The target is a DUF3892 domain-containing protein from Bacillaceae.

Target sequence: MNEQETFVAVQKNHEGAIINFKTSTGRVLSYRKAMMEIENGLIANASIFSDETGECSICATSSDRSIDELPLFF

Starting nanobody (VHH), numbered sequentially along the chain: QVQLQESGGGLVQPGGSLRLSCAASGSISGIDELGWYRQAPGKQREQVATIYRSGSTDYADSVKGRFTISRDNAKNTVYLQMNSLKPEDTAVYYCNALRARSGGTFRDSWGQGTQVTVSS

Modelled complex:
Amino acid sequence: MNEQETFVAVQKNHEGAIINFKTSTGRVLSYRKAMMEIENGLIANASIFSDETGECSICATSSDRSIDELPLFF
Amino acid sequence: QVQLQESGGGLVQPGGSLRLSCAASGSISGIDELGWYRQAPGKQREQVATIYRSGSTDYADSVKGRFTISRDNAKNTVYLQMNSLKPEDTAVYYCNALRARSGGTFRDSWGQGTQVTVSS
Repeated sequence: MNEQETFVAVQKNHEGAIINFKTSTGRVLSYRKAMMEIENGLIANASIFSDETGECSICATSSDRSIDELPLFF
Repeated sequence: QVQLQESGGGLVQPGGSLRLSCAASGSISGIDELGWYRQAPGKQREQVATIYRSGSTDYADSVKGRFTISRDNAKNTVYLQMNSLKPEDTAVYYCNALRARSGGTFRDSWGQGTQVTVSS
């Protein structure tokens, strides 16, 4: 069974955009690195969503909560 | 969307130096991640260097101590100084800009790429 991590907190800039993700093991990932970890199957609670227009985002895998609602870290 | 144009690639001997430039069509001061990536034939694209809005930098292990990323916000330009070049640095080098947006979305811009060839 492969070990996966979760995103447990986010850091936002002054515009309210997520710029960093903290993992369950304490790693801090930039947005691009977070996308790479998701693409490699290493994050259990997030996926990359693309709508029909091609716009992409990092999203929770559960419909019950948003990645944007995770606790903030500083 | 900012448009990106790379320049400065070319043919160089091992041990040589090149400086890549990436000119942006608009302001780069608000862009969260600016970076250089490279792709050699038959390989996946890999990160080379990133400079963050904060000014901090991150490098691939294979280029640490040899390459330096920098930015000039007044000229809307990102640079990659490449020293002590090796044949394994041969690749197409791409400039990238990532702007984070509210709601967890982002905008991603890539240049067309510039060829760097390190060969005797």

All structures and outcomes here are computed rather than measured, and may not reflect real binding.

## Trial 1

What would you expect the nanobody mutations E33->D + D108->A to do to binding, if anything?

They are predicted to weaken it greatly. In the starting design, E33 in CDR1 hydrogen-bonds to the backbone of target Y31 and R32, while D108 in CDR3 forms a salt bridge with that same arginine. With one acid shortened and the other removed, the nanobody has no reliable placement. Either change could be responsible.

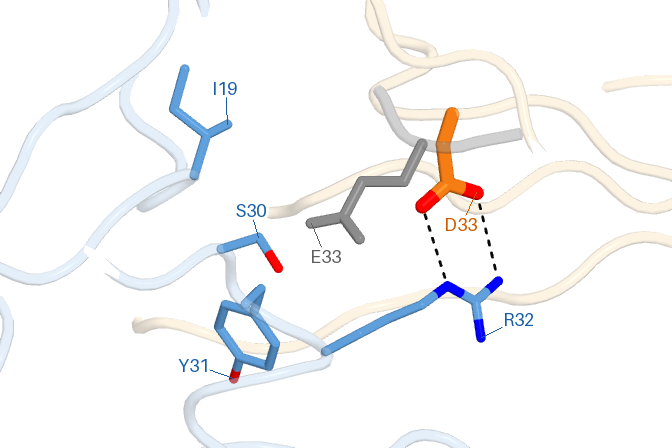
E33->D, with the old side chain gray, the new one orange, and target I19, S30, Y31 and R32 blue. Each close-up shows one of several predicted models, with close polar atoms joined by dashes; the description keeps to bonds found in a majority of the models.

## Trial 2

Does L98->Y + R101->K raise, lower or preserve predicted binding?

It lowers it. In CDR3, L98 rests against target Y31 and R32, whereas R101 only grazes the target. The mutant's position is uncertain. A bulky tyrosine may fit poorly in the leucine's place, but its effect cannot be separated from the lysine's.

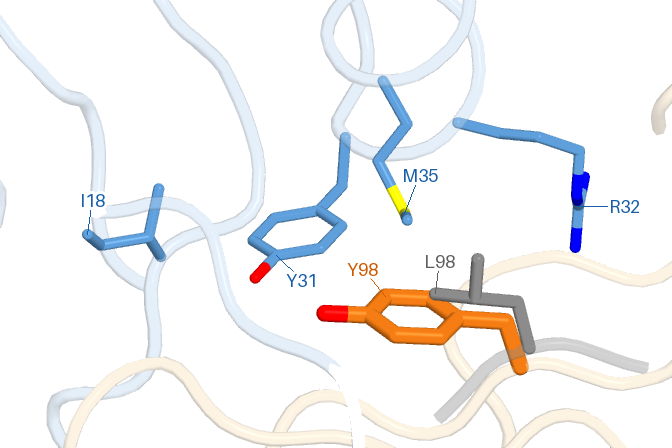
L98->Y beside target I18, Y31, R32 and M35.

## Trial 3

Can I make Y52->I without worrying about losing binding?

No, binding is expected to drop sharply. Y52 in CDR2 lies against target S30, and with isoleucine no convincing complex emerges. The flat ring probably offers a packing surface that a shorter, branched side chain cannot match.

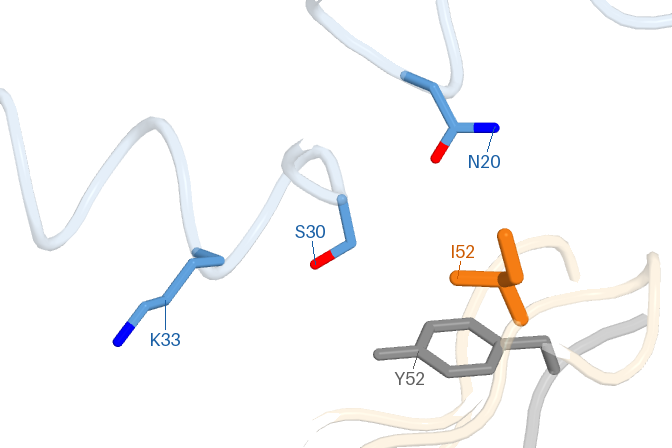
Y52->I near target N20, S30 and K33.

## Trial 4

Is N96->R + A100->L a gain or a loss for binding?

It is a large predicted loss. In CDR3, N96 hydrogen-bonds to target R32, and A100 brushes target A17, I18 and I19. The mutant cannot be placed with confidence. The new arginine may repel the target's, though crowding by the leucine could also contribute.

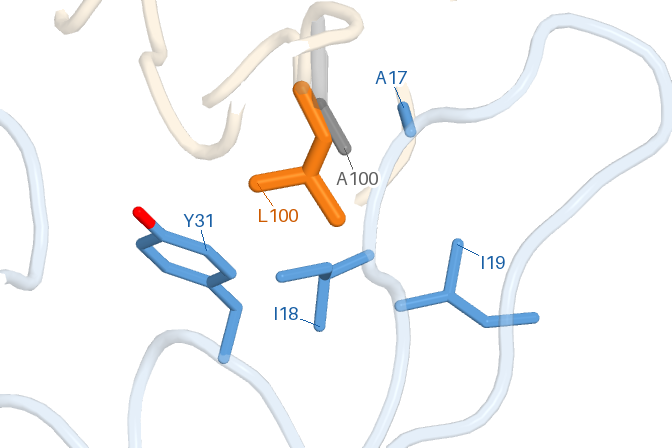
A100->L beside target A17, I18, I19 and Y31.

## Trial 5

What would you expect A100->P to do to the strength of binding?

It is predicted to strengthen it, making this the best design so far. Where alanine only skims target A17, I18 and I19, proline sits against target Y31. Proline rings pack well on aromatic side chains, and the restricted backbone may also steady CDR3.

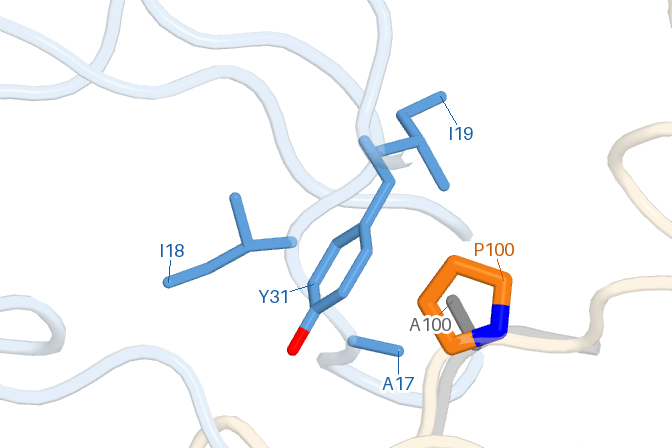
A100->P beside target A17, I18, I19 and Y31.

## Trial 6

Does adding Y52->L + F106->I raise, lower or preserve binding?

It lowers predicted binding. Leucine at 52 scarcely reaches target N20 and S30, giving up the tyrosine's packing. In CDR3, isoleucine keeps the phenylalanine's contacts with target Y31, M35 and C56 and adds a backbone hydrogen bond to C56. Binder E33 and framework Y37 gain contacts too, but G104 loses its backbone bond with target I58. The losses seem to outweigh the gains, with neither mutation singled out.

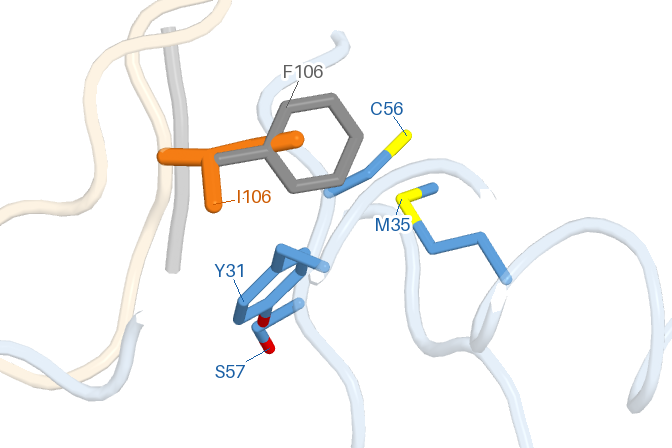
F106->I among target Y31, M35, C56 and S57.

## Trial 7

Can I introduce Y52->R + L98->Q without giving up binding?

No, modelled binding drops. R52 trades packing against target S30 for a hydrogen bond to target N20. Q98 hydrogen-bonds to target S30 and the R32 backbone, but no longer packs against Y31. Despite some added packing elsewhere, binder E33 loses its bonds to the target backbone, and D58 in CDR2 loses its salt bridge with target K33. The new polar contacts may come at the expense of more valuable ones.

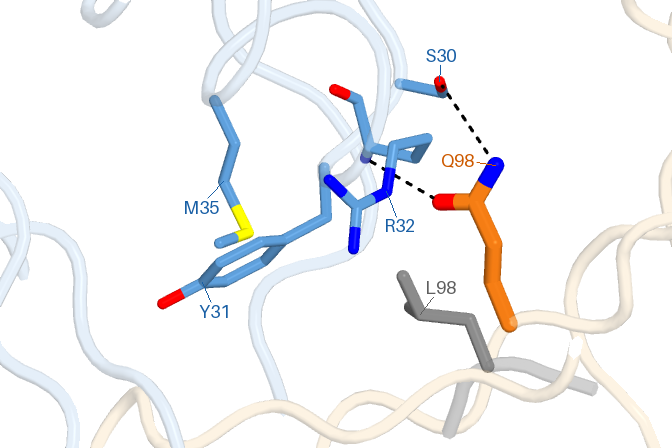
L98->Q beside target S30, Y31, R32 and M35.

## Trial 8

In your view, is S102->R + T105->R a gain or a loss?

It is a predicted gain, and both CDR3 mutations join P100 in the best design so far. R102 lies against target G16, which serine hardly reaches. R105 keeps the threonine's packing with target E55 and S57 and replaces its hydrogen bond to E55 with a salt bridge. That charge pairing plausibly helps, although neither mutation is tested alone.

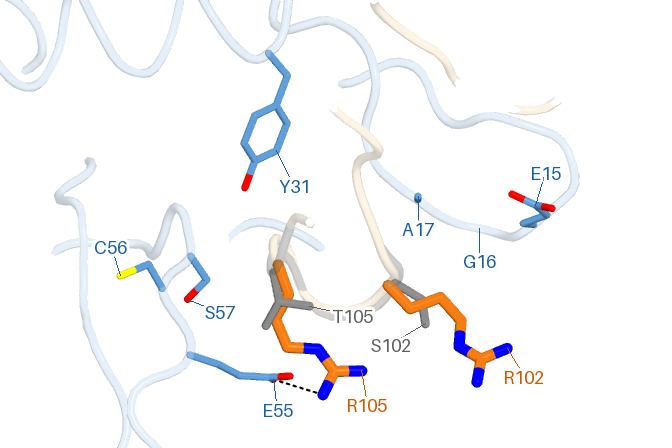
S102->R + T105->R with target residues including E15, G16, E55 and S57.

## Trial 9

What should N96->S + R102->K do to binding, if anything?

Probably nothing: the prediction is about level with the best design so far, so the pair is not kept. Serine at 96 loses the hydrogen bond to target R32, while lysine at 102 meets target G16 as arginine does. That hydrogen bond appears dispensable.

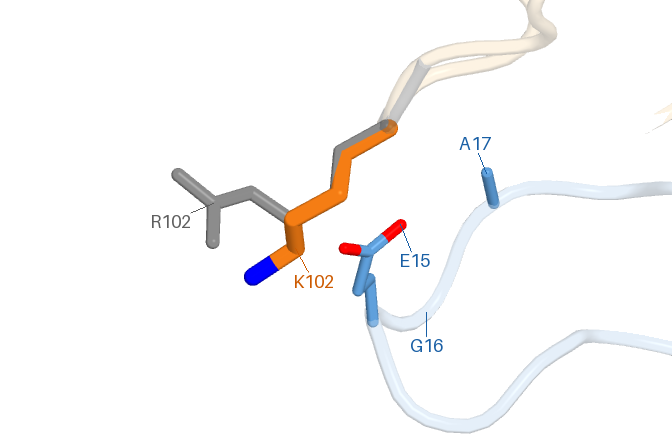
R102->K near target E15, G16 and A17.

## Trial 10

Does G104->R raise, lower or preserve binding to the target?

It lowers computed binding steeply. The backbone of this CDR3 glycine hydrogen-bonds to target Y31 and to the backbone of target I58. Arginine keeps the first bond and adds a hydrogen bond to target S66 and a salt bridge with target D68, but loses the I58 bond. The new side-chain contacts apparently cannot make up for that backbone pairing.

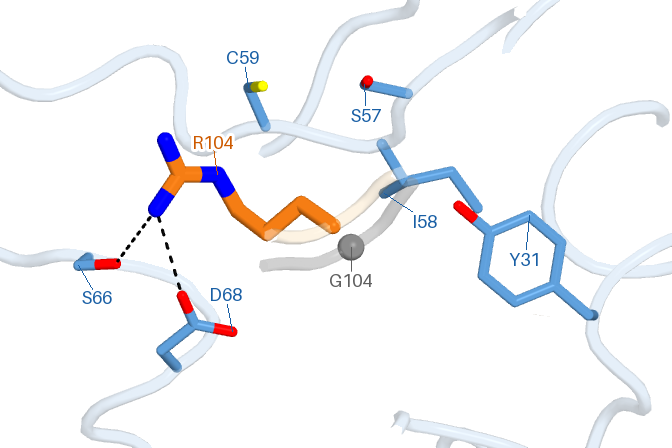
G104->R with target residues including Y31, I58, S66 and D68.

## Trial 11

Can I make N96->Y without losing binding?

Yes, binding is expected to hold steady, though the mutation is not carried forward. Tyrosine packs against target R32 instead of hydrogen-bonding to it. Aromatic rings often lie comfortably along arginine, and the result again suggests that the asparagine's bond is optional.

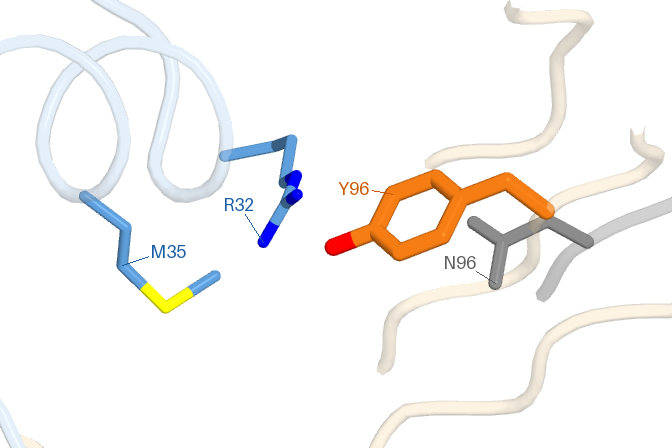
N96->Y beside target R32 and M35.

## Trial 12

Would you call R101->Y a gain or a loss for binding?

Neither: it is a wash in the prediction, and R101 stays. In the best design so far, this arginine forms a salt bridge with target E55, whereas tyrosine only brushes target A17 and I18. The bridge may matter little because binder R105 already pairs with the same glutamate.

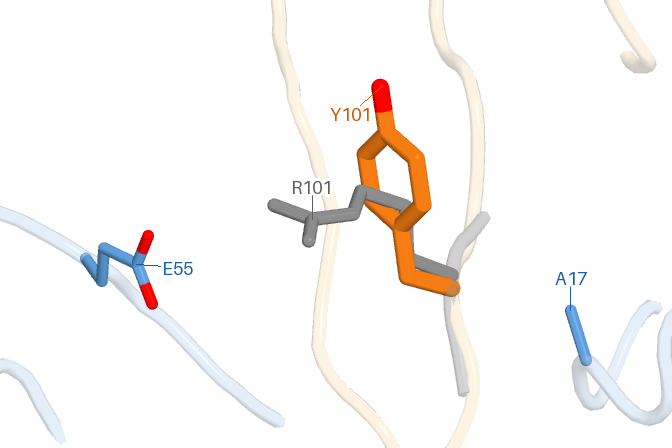
R101->Y near target A17 and E55.

## Trial 13

How would you expect E33->S + N96->W to affect binding?

It is predicted to weaken it severely. Beforehand, E33 hydrogen-bonds to the backbone of target Y31, and N96 to target R32. Afterwards there is no dependable arrangement to inspect. Since position 96 tolerates serine and tyrosine, suspicion falls on losing the glutamate, but tryptophan may also be too large.

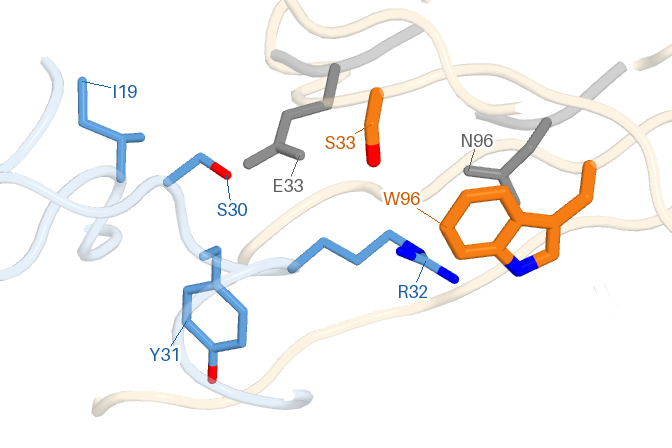
E33->S + N96->W with target I19, S30, Y31 and R32.

## Trial 14

Does E33->N raise, lower or preserve binding?

It greatly lowers predicted binding and leaves the nanobody's placement unresolved. Asparagine is shorter than glutamate and uncharged, so it may be unable to reproduce the hydrogen bond to the backbone of target Y31. Here a change at position 33 is enough by itself to cause the loss.

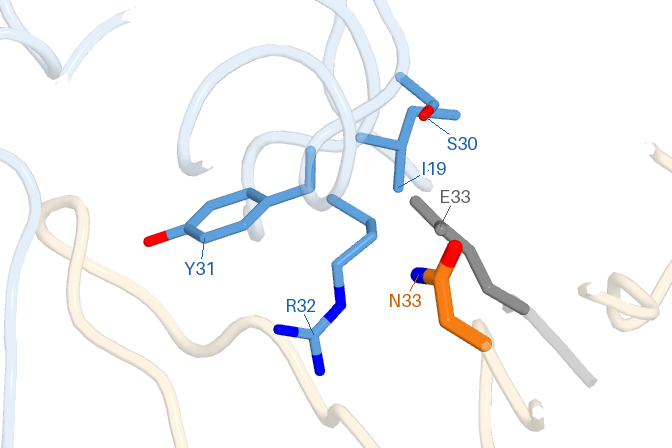
E33->N beside target I19, S30, Y31 and R32.

## Trial 15

Can I use D32->E without worrying about binding?

Yes, binding is predicted to improve, and E32 enters the best design so far. Aspartate at this CDR1 position hydrogen-bonds to target N13 and rests against target I19. Glutamate, with the same charge and one more methylene, keeps only the I19 contact. The contacts do not explain the improvement.

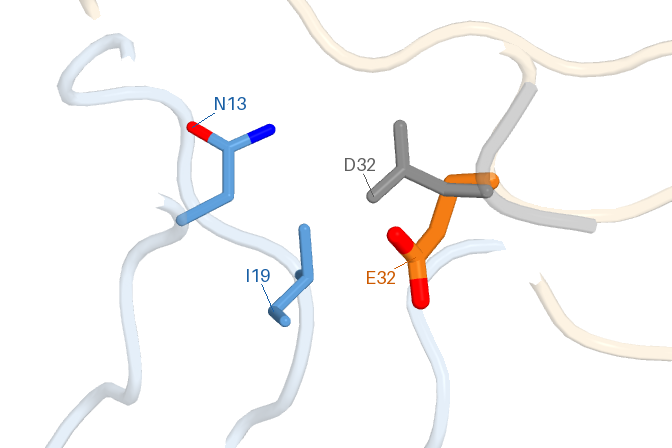
D32->E near target N13 and I19.

## Trial 16

Is the E33->Q variant a gain or a loss?

It is a heavy predicted loss, with no trustworthy bound structure. Glutamine has nearly the shape of glutamate but lacks its charge. Length alone therefore seems insufficient, and the bonds to the backbone of target Y31 and R32 probably depend on a carboxylate, a strong acceptor for backbone NH groups.

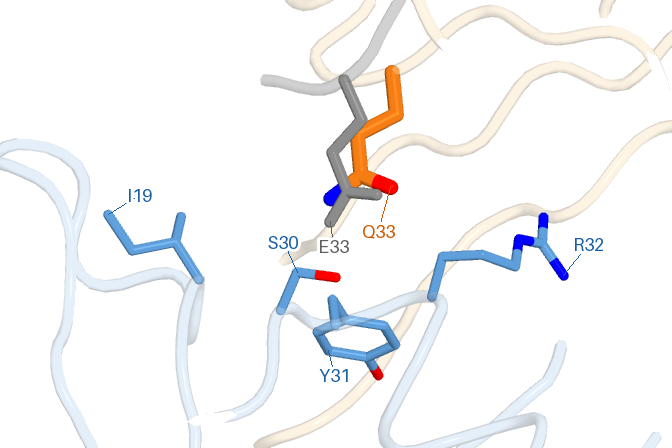
E33->Q beside target I19, S30, Y31 and R32.

## Trial 17

What would you expect from E32->M + N96->T + D108->W?

Binding is expected to be much weaker. In the best design so far, E32 touches target I19, while N96 and D108 both engage target R32. The triple mutant finds no clear position on the target. Replacing the D108 salt bridge with a bulky neutral ring is a plausible cause, but the three effects cannot be separated.

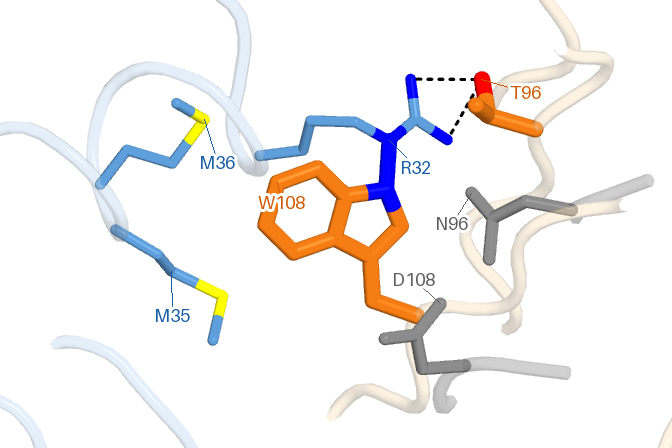
N96->T + D108->W near target R32, M35 and M36.

## Trial 18

Does E33->W raise, lower or preserve binding?

It lowers modelled binding drastically, and the geometry of the complex becomes uncertain. Tryptophan is much larger than glutamate and has no side-chain oxygen to accept hydrogen bonds from the backbone of target Y31 and R32. Like the other replacements here, it presumably lacks the needed combination of reach and charge.

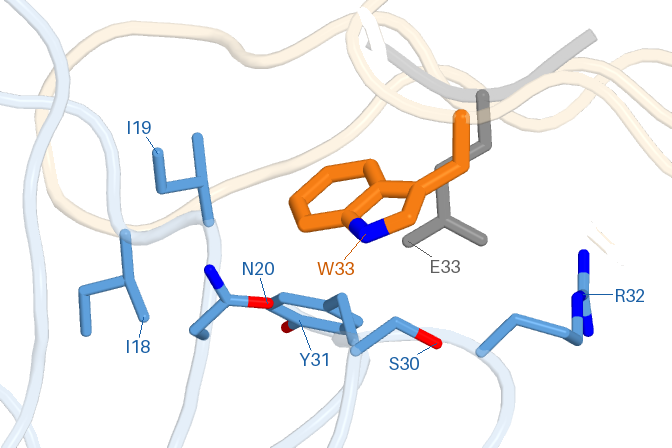
E33->W with target residues including I19, S30, Y31 and R32.

## Trial 19

Can I combine R101->E + G104->V + F106->Y without losing binding?

Yes, predicted binding improves, and all three are kept. Position 101 now makes only glancing contact, whether arginine or glutamate. V104 gives up the backbone hydrogen bond to target Y31 but packs against target S57 and D68 and, unlike arginine, preserves the backbone pairing with target I58. Y106 retains the phenylalanine's contacts with target Y31, M35, C56 and S57, including a backbone bond to C56, and also reaches I58. Added packing around intact backbone bonds may explain the gain, though no single mutation can be credited.

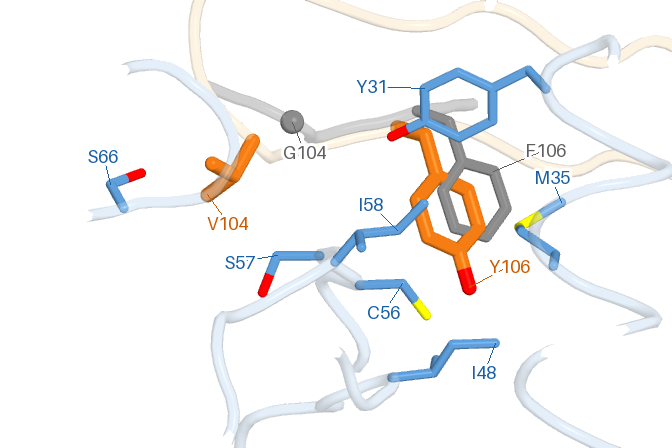
G104->V + F106->Y with target residues including Y31, M35, C56, S57 and I58.

## The resulting design

Which design comes out best overall?

The design from trial 19 does, carrying D32->E + A100->P + R101->E + S102->R + G104->V + T105->R + F106->Y. It is predicted to be far better than the starting nanobody, and its interface is modelled with confidence.

Final sequence: QVQLQESGGGLVQPGGSLRLSCAASGSISGIEELGWYRQAPGKQREQVATIYRSGSTDYADSVKGRFTISRDNAKNTVYLQMNSLKPEDTAVYYCNALRPERGVRYRDSWGQGTQVTVSS

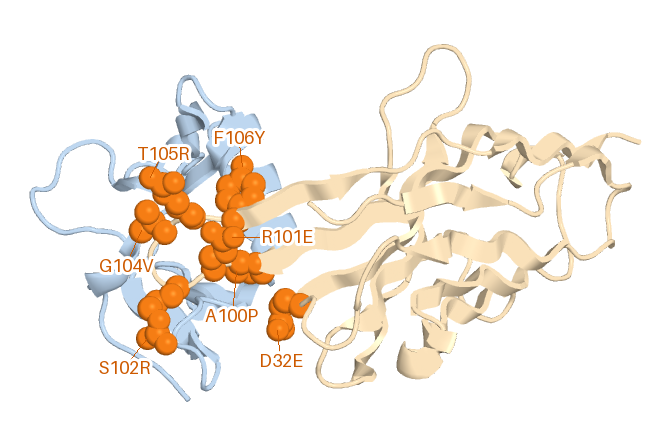
The whole final complex, with the target pale blue, the binder pale orange and the side chains that differ from the start as orange spheres.

## What does this target want from a binder?

The predictions favor a binder that grips target S30 to M35 on one side and pairs with the strand from target E55 to I58 on the other. The clearest preference is for glutamate at binder position 33, bonded to the backbone of target Y31 and R32. Every design that replaces it fares far worse, even with glutamine alone. Binder Y52 against target S30 is also favored. L98 and the D108 salt bridge to target R32 look worth keeping, though they are changed only alongside other mutations. Binder R53 and D58 pair with target E15 and K33 but go untested.

In CDR3, the predictions favor proline at 100 against target Y31. Combined mutations also support an aromatic ring at 106, arginine at 105 facing target E55, and a compact residue such as valine at 104 that preserves backbone pairing with target I58. In CDR1, glutamate is preferred to aspartate at 32. There is more freedom at binder position 101, at 102, which accepts arginine or lysine, and at 96, which accepts serine or tyrosine.

The predictions argue against aliphatic replacements for Y52, arginine at 104 and, less certainly, a positive charge next to target R32. Above all, they discourage adding polar contacts at the cost of the existing hydrogen bonds to the target's backbone.